How does a small protein grip a surface that is part oily helix and part exposed strand, with charged residues along its rim? The helix calls for nonpolar side chains, while the strand calls for backbone hydrogen bonds. This is the problem that a longin domain-containing protein from Lokiarchaeum sp. sets for a 94-residue minibinder. All structures and outcomes here come from computed assessments of the interface, not from experiments.

The target is: MIENLWILIKWGVLVFSKNYIELKVADDNLIAGFLSALGSFVKETTNEEIKSIIMEGRKFCYIVGDGLIIVVSVANQCNDILIQDLLKDIKSKFLEKYKEHIGNFLVDTDNFTNFDTDLEEILTKSDISTNA

The starting binder is: QRFRIEFVPRPGDGSVSPRRARVDFVRRSAEFFAASSEEQADELFRFLEATLSQLYRRASPENRRAIEAALEALKQALRATKARKRRRRRRRRQ

Predicted starting complex, target first:
Amino acid sequence: MIENLWILIKWGVLVFSKNYIELKVADDNLIAGFLSALGSFVKETTNEEIKSIIMEGRKFCYIVGDGLIIVVSVANQCNDILIQDLLKDIKSKFLEKYKEHIGNFLVDTDNFTNFDTDLEEILTKSDISTNA
Amino acid sequence: QRFRIEFVPRPGDGSVSPRRARVDFVRRSAEFFAASSEEQADELFRFLEATLSQLYRRASPENRRAIEAALEALKQALRATKARKRRRRRRRRQ
């Protein structure tokens, strides 16, 4: 079960978020901006893309490409292959639906609000979202 | 350690310079410190210190300087945040 999802475009601009678990420390924009900046710093200093950040009780899993950064937070025991497959499905659907909006100089987050339905459909088909 | 980062090979396309990426990373981290309690900011700093240690081991020699500079800037940002919060507490007592 995913806890939180953030979708960002260039320069760390948050365009969609979903919080199944309440944020305790900061708002979506602070968290998303930090996660994006960390990813960029990793890329520029190690010449590698960040894949995940693993902490004691949870992990943040990234997919980066095609002008998007998508991050989910999940419990540590969640299967990494299933998480990456989920991220690929989310990225593919988001690009299919919103590619022309992502290229605009002025980004209006209202353009992305109907993605909730697509996200829930993807999660329903995924083993990660199935409660045991 | 409790914190680790996993990586994948980077595609060979365009990038932002290490200097600009470092400045942005420090700025975003400082914003997070400012929005956090002193205890939360200390925890975030410990996470960042561990993260930078992992990056340092993986980085080229020239990029290790950018990582060292980032760590020093984060220390200064944390100290500045704590100093501002202490001044605010003193004003309230007066």

The binder's strand pairs with the target from Glu49 to Ile54, and its three helices cover the target's Phe34, Leu38, Phe41 and their neighbours. Each step makes mutations in the running best, which at first is this starting binder.

Is the variant with R2H, R4K, F25Y and F32A expected to keep, gain or lose binding? It is likely to lose a great deal. Beforehand, the binder's Phe25 rests on the target's Ala37, Leu38 and Phe41, and its Phe32 on the target's Ala26, Ile31 and Phe34. The variant cannot be placed reliably, so its contacts are unknown. Adding a hydroxyl to one ring and removing the other plausibly spoils this oily contact, though no single mutation can be blamed.

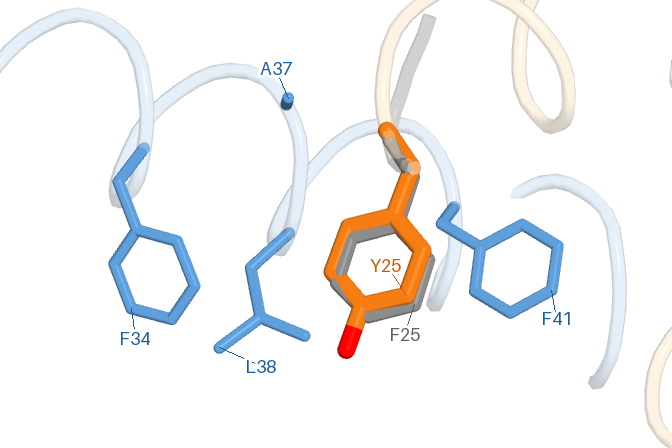
F25Y is shown with the old side chain in gray, the new one in orange, and the target's Phe34, Ala37, Leu38 and Phe41 in blue. These views use one predicted model apiece and draw its polar contacts as dashes; only those that persist from model to model count as bonds in the text.

Gain, loss or no change from F3H with F25L? No real change is predicted, and the running best stays. The binder's His3 lies on the target's Met55 as phenylalanine did, and its Leu25 still reaches the target's Ala37, Leu38 and Phe41. Position 25 apparently can do without an aromatic ring if another nonpolar group fills the space.

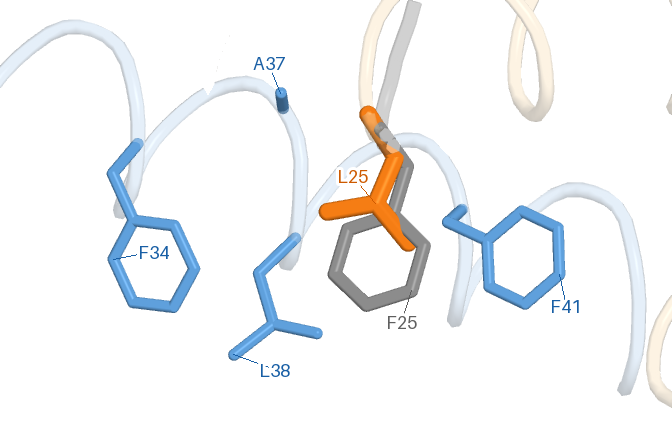
F25L is shown beside the target's Phe34, Ala37, Leu38 and Phe41.

What happens to binding if we go with R2K, S15K, R20V and I67T? It is computed to stay roughly unchanged, so none is kept. The binder's Lys2 forms a salt bridge with the target's Glu56, but hydrogen bonds from binder positions 15 and 16 to the target's Glu44 disappear. The binder's Thr67 keeps isoleucine's contacts with the target's Phe41 and Thr45. Small gains and losses may be cancelling.

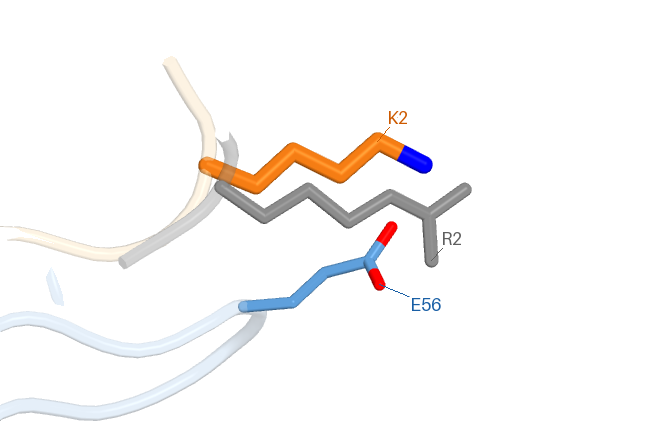
R2K is shown with the target's Glu56.

If we swap in R4L, F7L, A21G and A35P, does the binder hold on any differently? Yes, its predicted hold is far weaker, and no trustworthy complex emerges. In the running best, the binder's Phe7 meets the target's Val42 and Glu48, and its Ala21 sits against the target's Phe41 and Glu44. Glycine and proline both tend to destabilize helices, and both land in the binder's first helix, which may explain the loss.

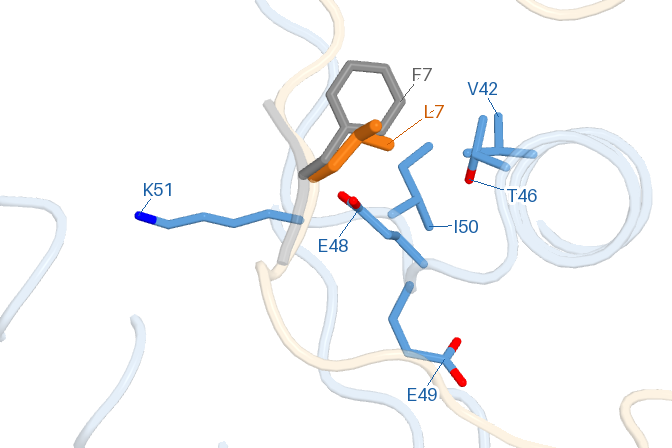
F7L is shown near the target's Val42, Thr46, Glu48 and Ile50.

Do F7A and N63P make this a better binder? Yes, the prediction says they do, and the pair enters the running best. The binder's Ala7 gives up the target's Val42 but keeps Glu48, while its Pro63 stays against the target's Thr45 without asparagine's hydrogen bond. Nearby, the binder's Arg10 gains a backbone hydrogen bond to the target's Asn47, and its Ile5 reaches the target's Leu38. Shedding the ring may let the strand settle, but either mutation could be responsible.

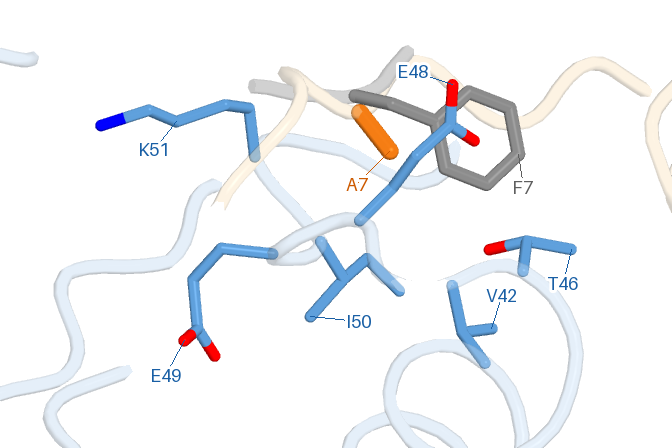
F7A is shown near the target's Val42, Thr46, Glu48 and Ile50.

Should we expect R10S with S17G to keep, gain or lose binding? The variant is likely to keep it, and is not adopted. The binder's Ser10 loses arginine's salt bridge to the target's Glu49 but preserves the backbone bond to the target's Asn47. Binder position 17 only grazes the target either way. At position 10, the backbone seems to matter more than the positive charge.

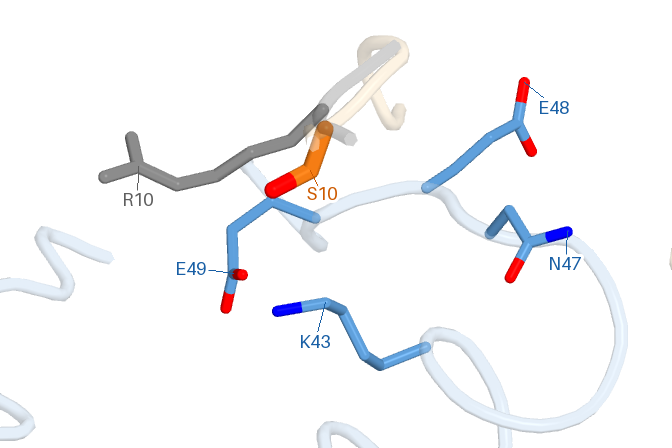
R10S is shown with the target's Lys43, Asn47, Glu48 and Glu49.

Gain, loss or no change from A7D, A35F, L55F and A59N? A large loss is predicted, with the binder sitting differently. Its Phe35 picks up the target's Val25, Ala26 and Leu30, but its Phe55 trades the target's Phe41 for Glu48, and its Asp7 finds no stable partner. Aspartate may be repelled by the target's Glu48, which alanine touched, and the larger rings may force the shift.

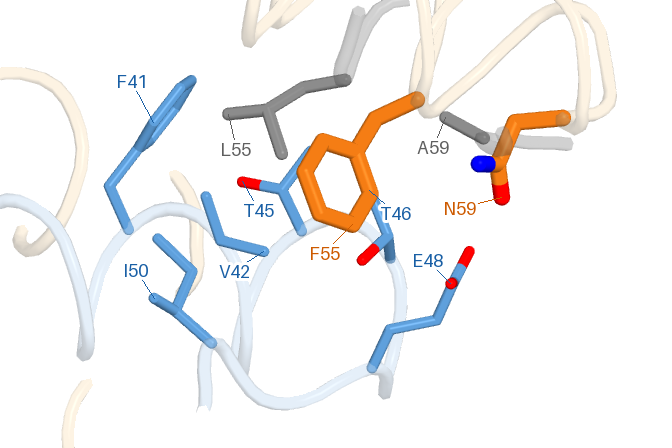
L55F and A59N are shown with the target's Phe41, Val42, Thr45, Thr46 and Glu48.

What happens with E6Y, R22A, F25Y and R28Y? Modelled binding gets much weaker. The binder's Tyr6 keeps the backbone pairing but loses glutamate's additional hydrogen bond to the target's Ser52 and its contact with Ile54. The binder's Tyr25 moves from the target's Ala37 toward Phe34. Tyrosine at 25 has now appeared in two heavy losses, suggesting that its hydroxyl suits this oily surface poorly, although neither step isolates it.

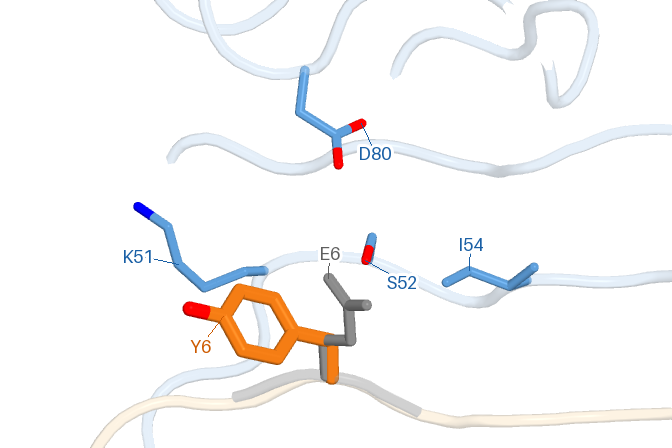
E6Y is shown with the target's Lys51, Ser52, Ile54 and Asp80.

If we swap in V8D and S15D, does the grip change? Not really, by the calculation, and the running best stands. The binder's Asp8 stops leaning on the target's Lys51 but retains its backbone bond to the target's Glu49. The binder's Asp15, like the serine before it, has no lasting contact. Strand pairing uses main-chain atoms, which probably explains the tolerance at position 8.

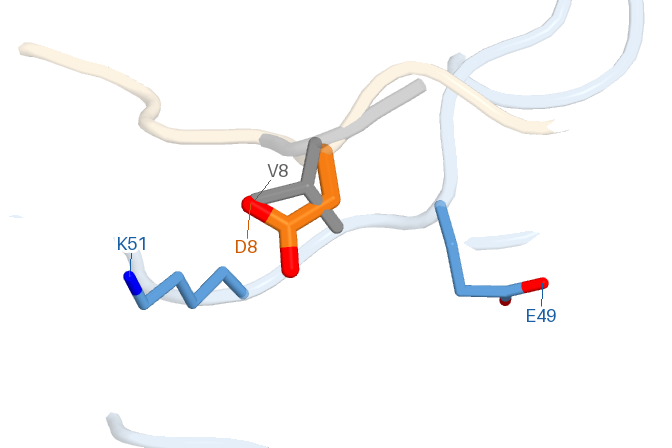
V8D is shown with the target's Glu49 and Lys51.

Do V16L and R28K make this a better binder? No, it is predicted to be no different, and both are left behind. The binder's Lys28 lies over the target's Gly33 and Ala37 as arginine did, presumably because both offer a long hydrocarbon stem. The binder's Leu16 draws back from the target's Glu44 at no evident cost.

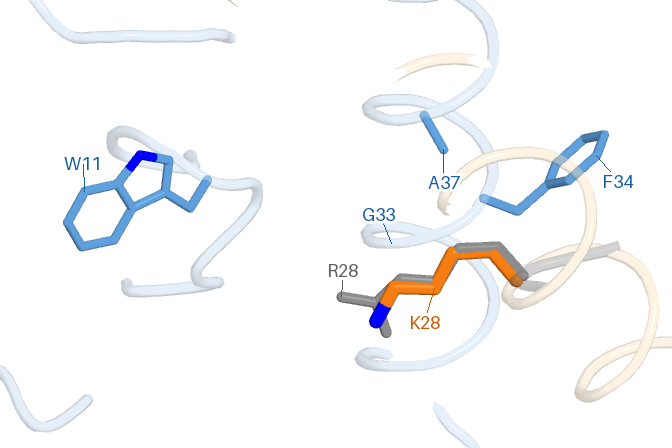
R28K is shown with the target's Trp11, Gly33, Phe34 and Ala37.

Is F3L with L52Q expected to keep, gain or lose binding? It is likely to lose binding. The binder's Leu3 still covers the target's Met55 and adds Glu56, but its Gln52 abandons the target's Phe41. The binder's Leu48 and Leu55 also come off the target's Phe34 and Phe41, respectively. A polar amide in this row of leucines looks the likelier cause, since it is a poor substitute against an aromatic ring.

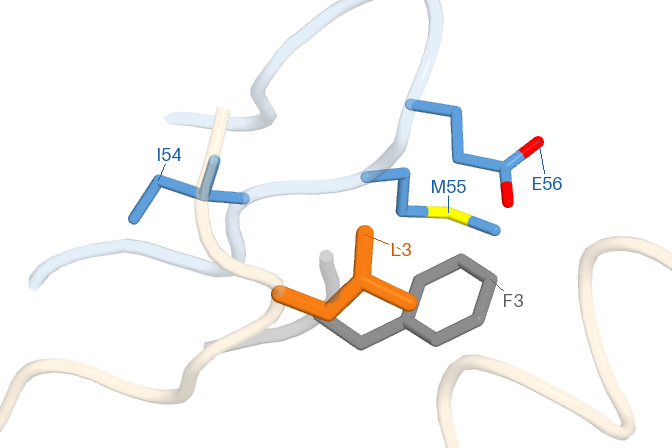
F3L is shown with the target's Ile54, Met55 and Glu56.

Gain, loss or no change from R10S with R28A? Essentially no change is computed, so both arginines stay. The binder's Ser10 again holds the backbone bond to the target's Asn47. Its Ala28 hardly reaches the target's Gly33 and Ala37, which suggests that a long side chain here contributes little.

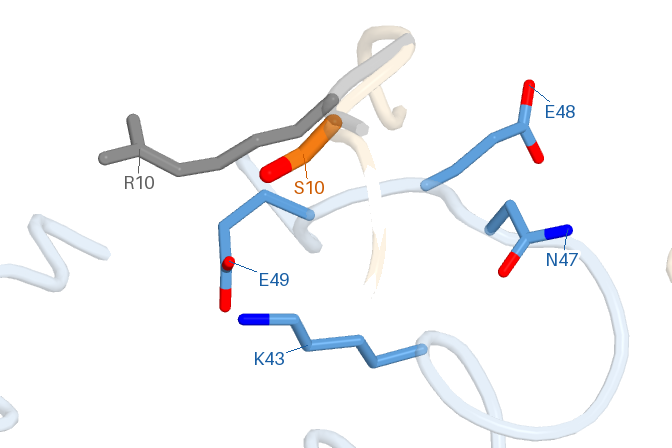
R10S is shown beside the target's Lys43, Asn47, Glu48 and Glu49.

What happens to binding if we go with F3V, E6R, F47I and T51I? It is predicted to improve, and all four pass into the running best. The binder's Glu6 sat near the target's Asp80, a like charge. Arginine removes that mismatch, keeps the hydrogen bonds and adds contact with the target's Lys51. The binder's Ile51 now rests on the target's Leu38 and Ile53, taking over part of the surface that its Phe47 covered, while Ile47 and Val3 of the binder scarcely meet the target. Charge relief and a more hydrophobic position 51 are both plausible reasons, and this step cannot separate them.

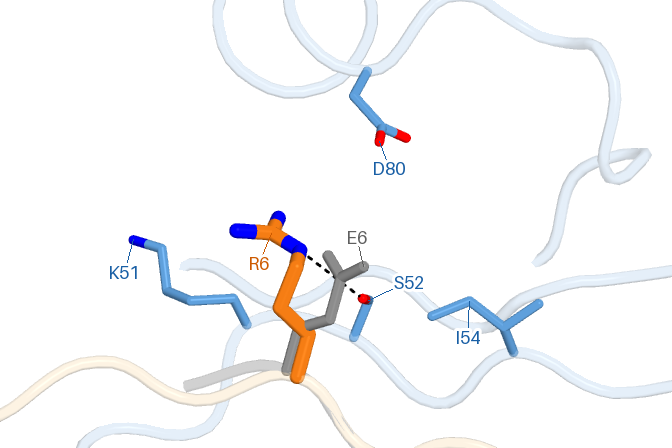
E6R is shown with the target's Lys51, Ser52, Ile54 and Asp80.

With R6Y, R10Y, G12V and A21F swapped in, does the binder hold on differently? Yes, the modelled hold falls sharply, leaving no dependable placement. Beforehand, the binder's Arg10 and Gly12 both hydrogen-bond through their backbones to the target's Asn47, and its Ala21 fits against the target's Glu44. Bulkier residues might distort that loop or crowd the helix, but there are no new contacts to confirm it.

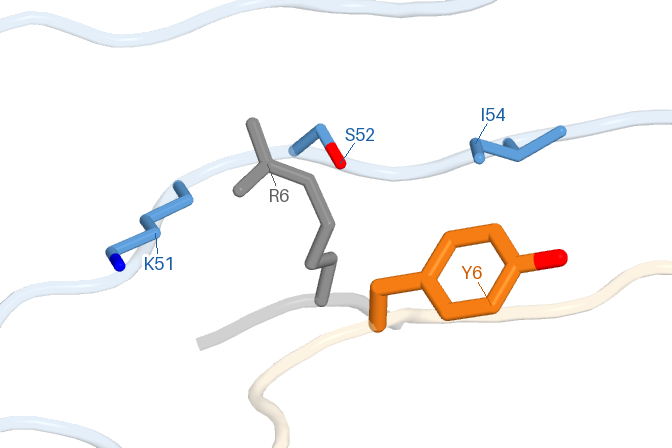
R6Y is shown with the target's Lys51, Ser52 and Ile54.

Do R6Q and L44Y make a better binder? No, the prediction is a worse one. The binder's Gln6 keeps the hydrogen bonds but no longer lies along the target's Lys51. Its Tyr44 meets the target's Val25 instead of Phe34, and its Phe32 loses that same ring. Uncovering the target's Phe34 may matter as much as giving up the arginine.

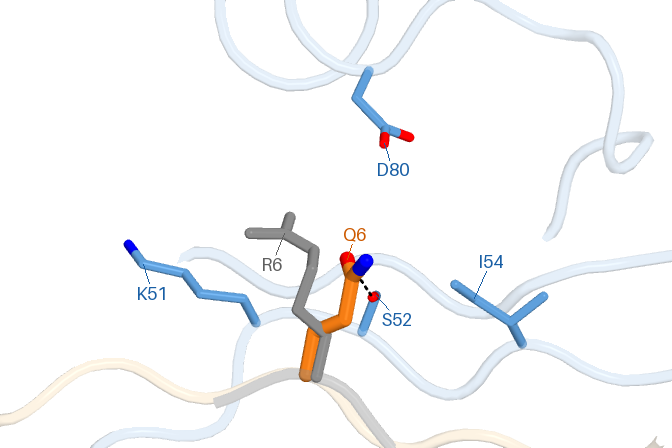
R6Q is shown with the target's Lys51, Ser52, Ile54 and Asp80.

Would R10E, A21L, L48E and L52G be expected to keep, gain or lose binding? They are likely to lose it badly, and the variant has no convincing bound arrangement. In the running best, the binder's Leu48 and Leu52 cover the target's Phe34 and Phe41. A carboxylate and a glycine probably strip away that cover, while the binder's Glu10 could repel the target's Glu49.

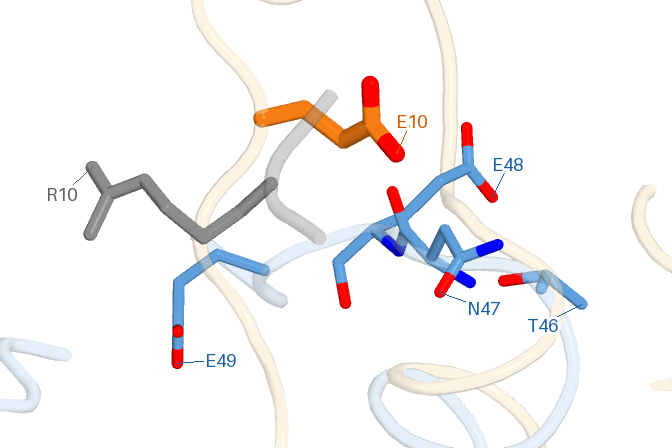
R10E is shown with the variant laid onto the earlier design's pose, near the target's Thr46, Asn47, Glu48 and Glu49.

Gain, loss or no change from R2K with F32L? No appreciable change is expected, and neither is carried forward. The binder's Lys2 only brushes the target, this time without a salt bridge. Its Leu32 lets go of the target's Val25, Ala26 and Ile31 but keeps Phe34 and adds Leu30, so a medium-sized nonpolar side chain seems sufficient.

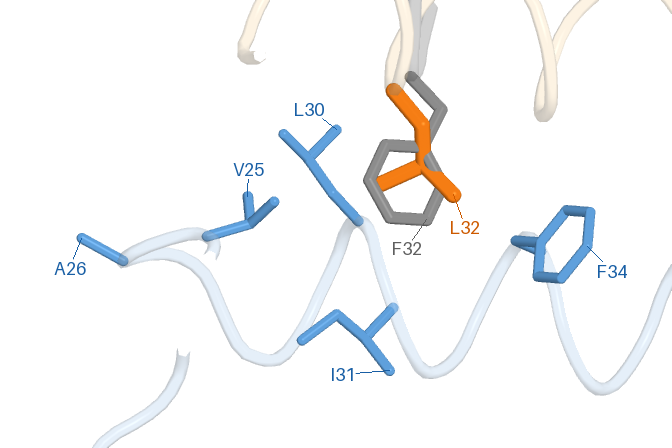
F32L is shown with the target's Val25, Ala26, Leu30, Ile31 and Phe34.

What happens if we go with P9E, V16H, Q40H and I51V? Predicted binding gets weaker. The binder's His16 gains a hydrogen bond to the target's Glu44, and its His40 stays on the target's Val25. However, the binder's Val51 loses the target's Ile53 and nearly loses Leu38, and its Asp13 no longer forms a salt bridge with the target's Lys43. Valine may simply be too short, as threonine seemed to be, though the loop changes could also contribute.

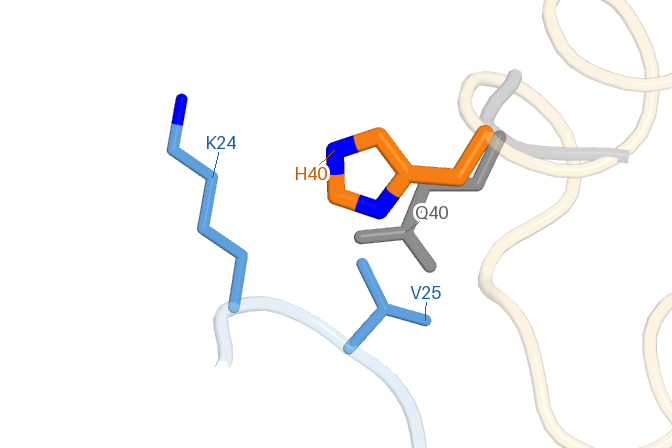
Q40H is shown with the target's Lys24 and Val25.

The best design overall carries F3V, E6R, F7A, F47I, T51I and N63P. It is predicted to bind better than the start, and its interface is modelled with confidence.

Its sequence is: QRVRIRAVPRPGDGSVSPRRARVDFVRRSAEFFAASSEEQADELFRILEAILSQLYRRASPEPRRAIEAALEALKQALRATKARKRRRRRRRRQ

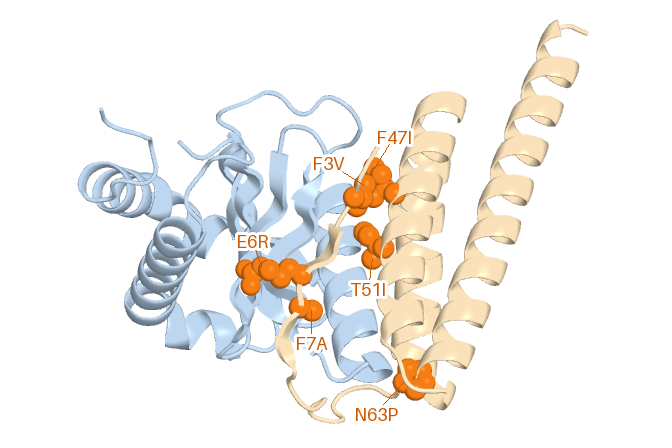
The whole final complex is shown with the target in pale blue, the binder in pale orange, and the side chains that differ from the start as orange spheres.

What, then, does this target want? The predictions favor a binder whose backbone at positions 4, 6, 8 and 10 pairs with the target from Asn47 to Ile54. Along that stretch they favor arginine at 6, near the target's Asp80, and a small alanine at 7, which arrives together with proline at 63. They also favor nonpolar cover for the target's Phe34, Leu38, Phe41 and Ile53: phenylalanine or leucine at binder positions 25 and 32, leucines at 44, 48 and 52, and isoleucine at 51, with the binder's Leu55 on the target's Val42. Side chains at binder positions 8, 15 and 28 appear more forgiving.

The predictions argue against polar or charged residues in the binder's leucine row, tyrosine at 6, 25 or 44, aspartate at 7, replacing its Ala21, and adding helix-breaking residues to its first helix. Because every mutation comes with others, each of these preferences is an inference from the pattern across steps.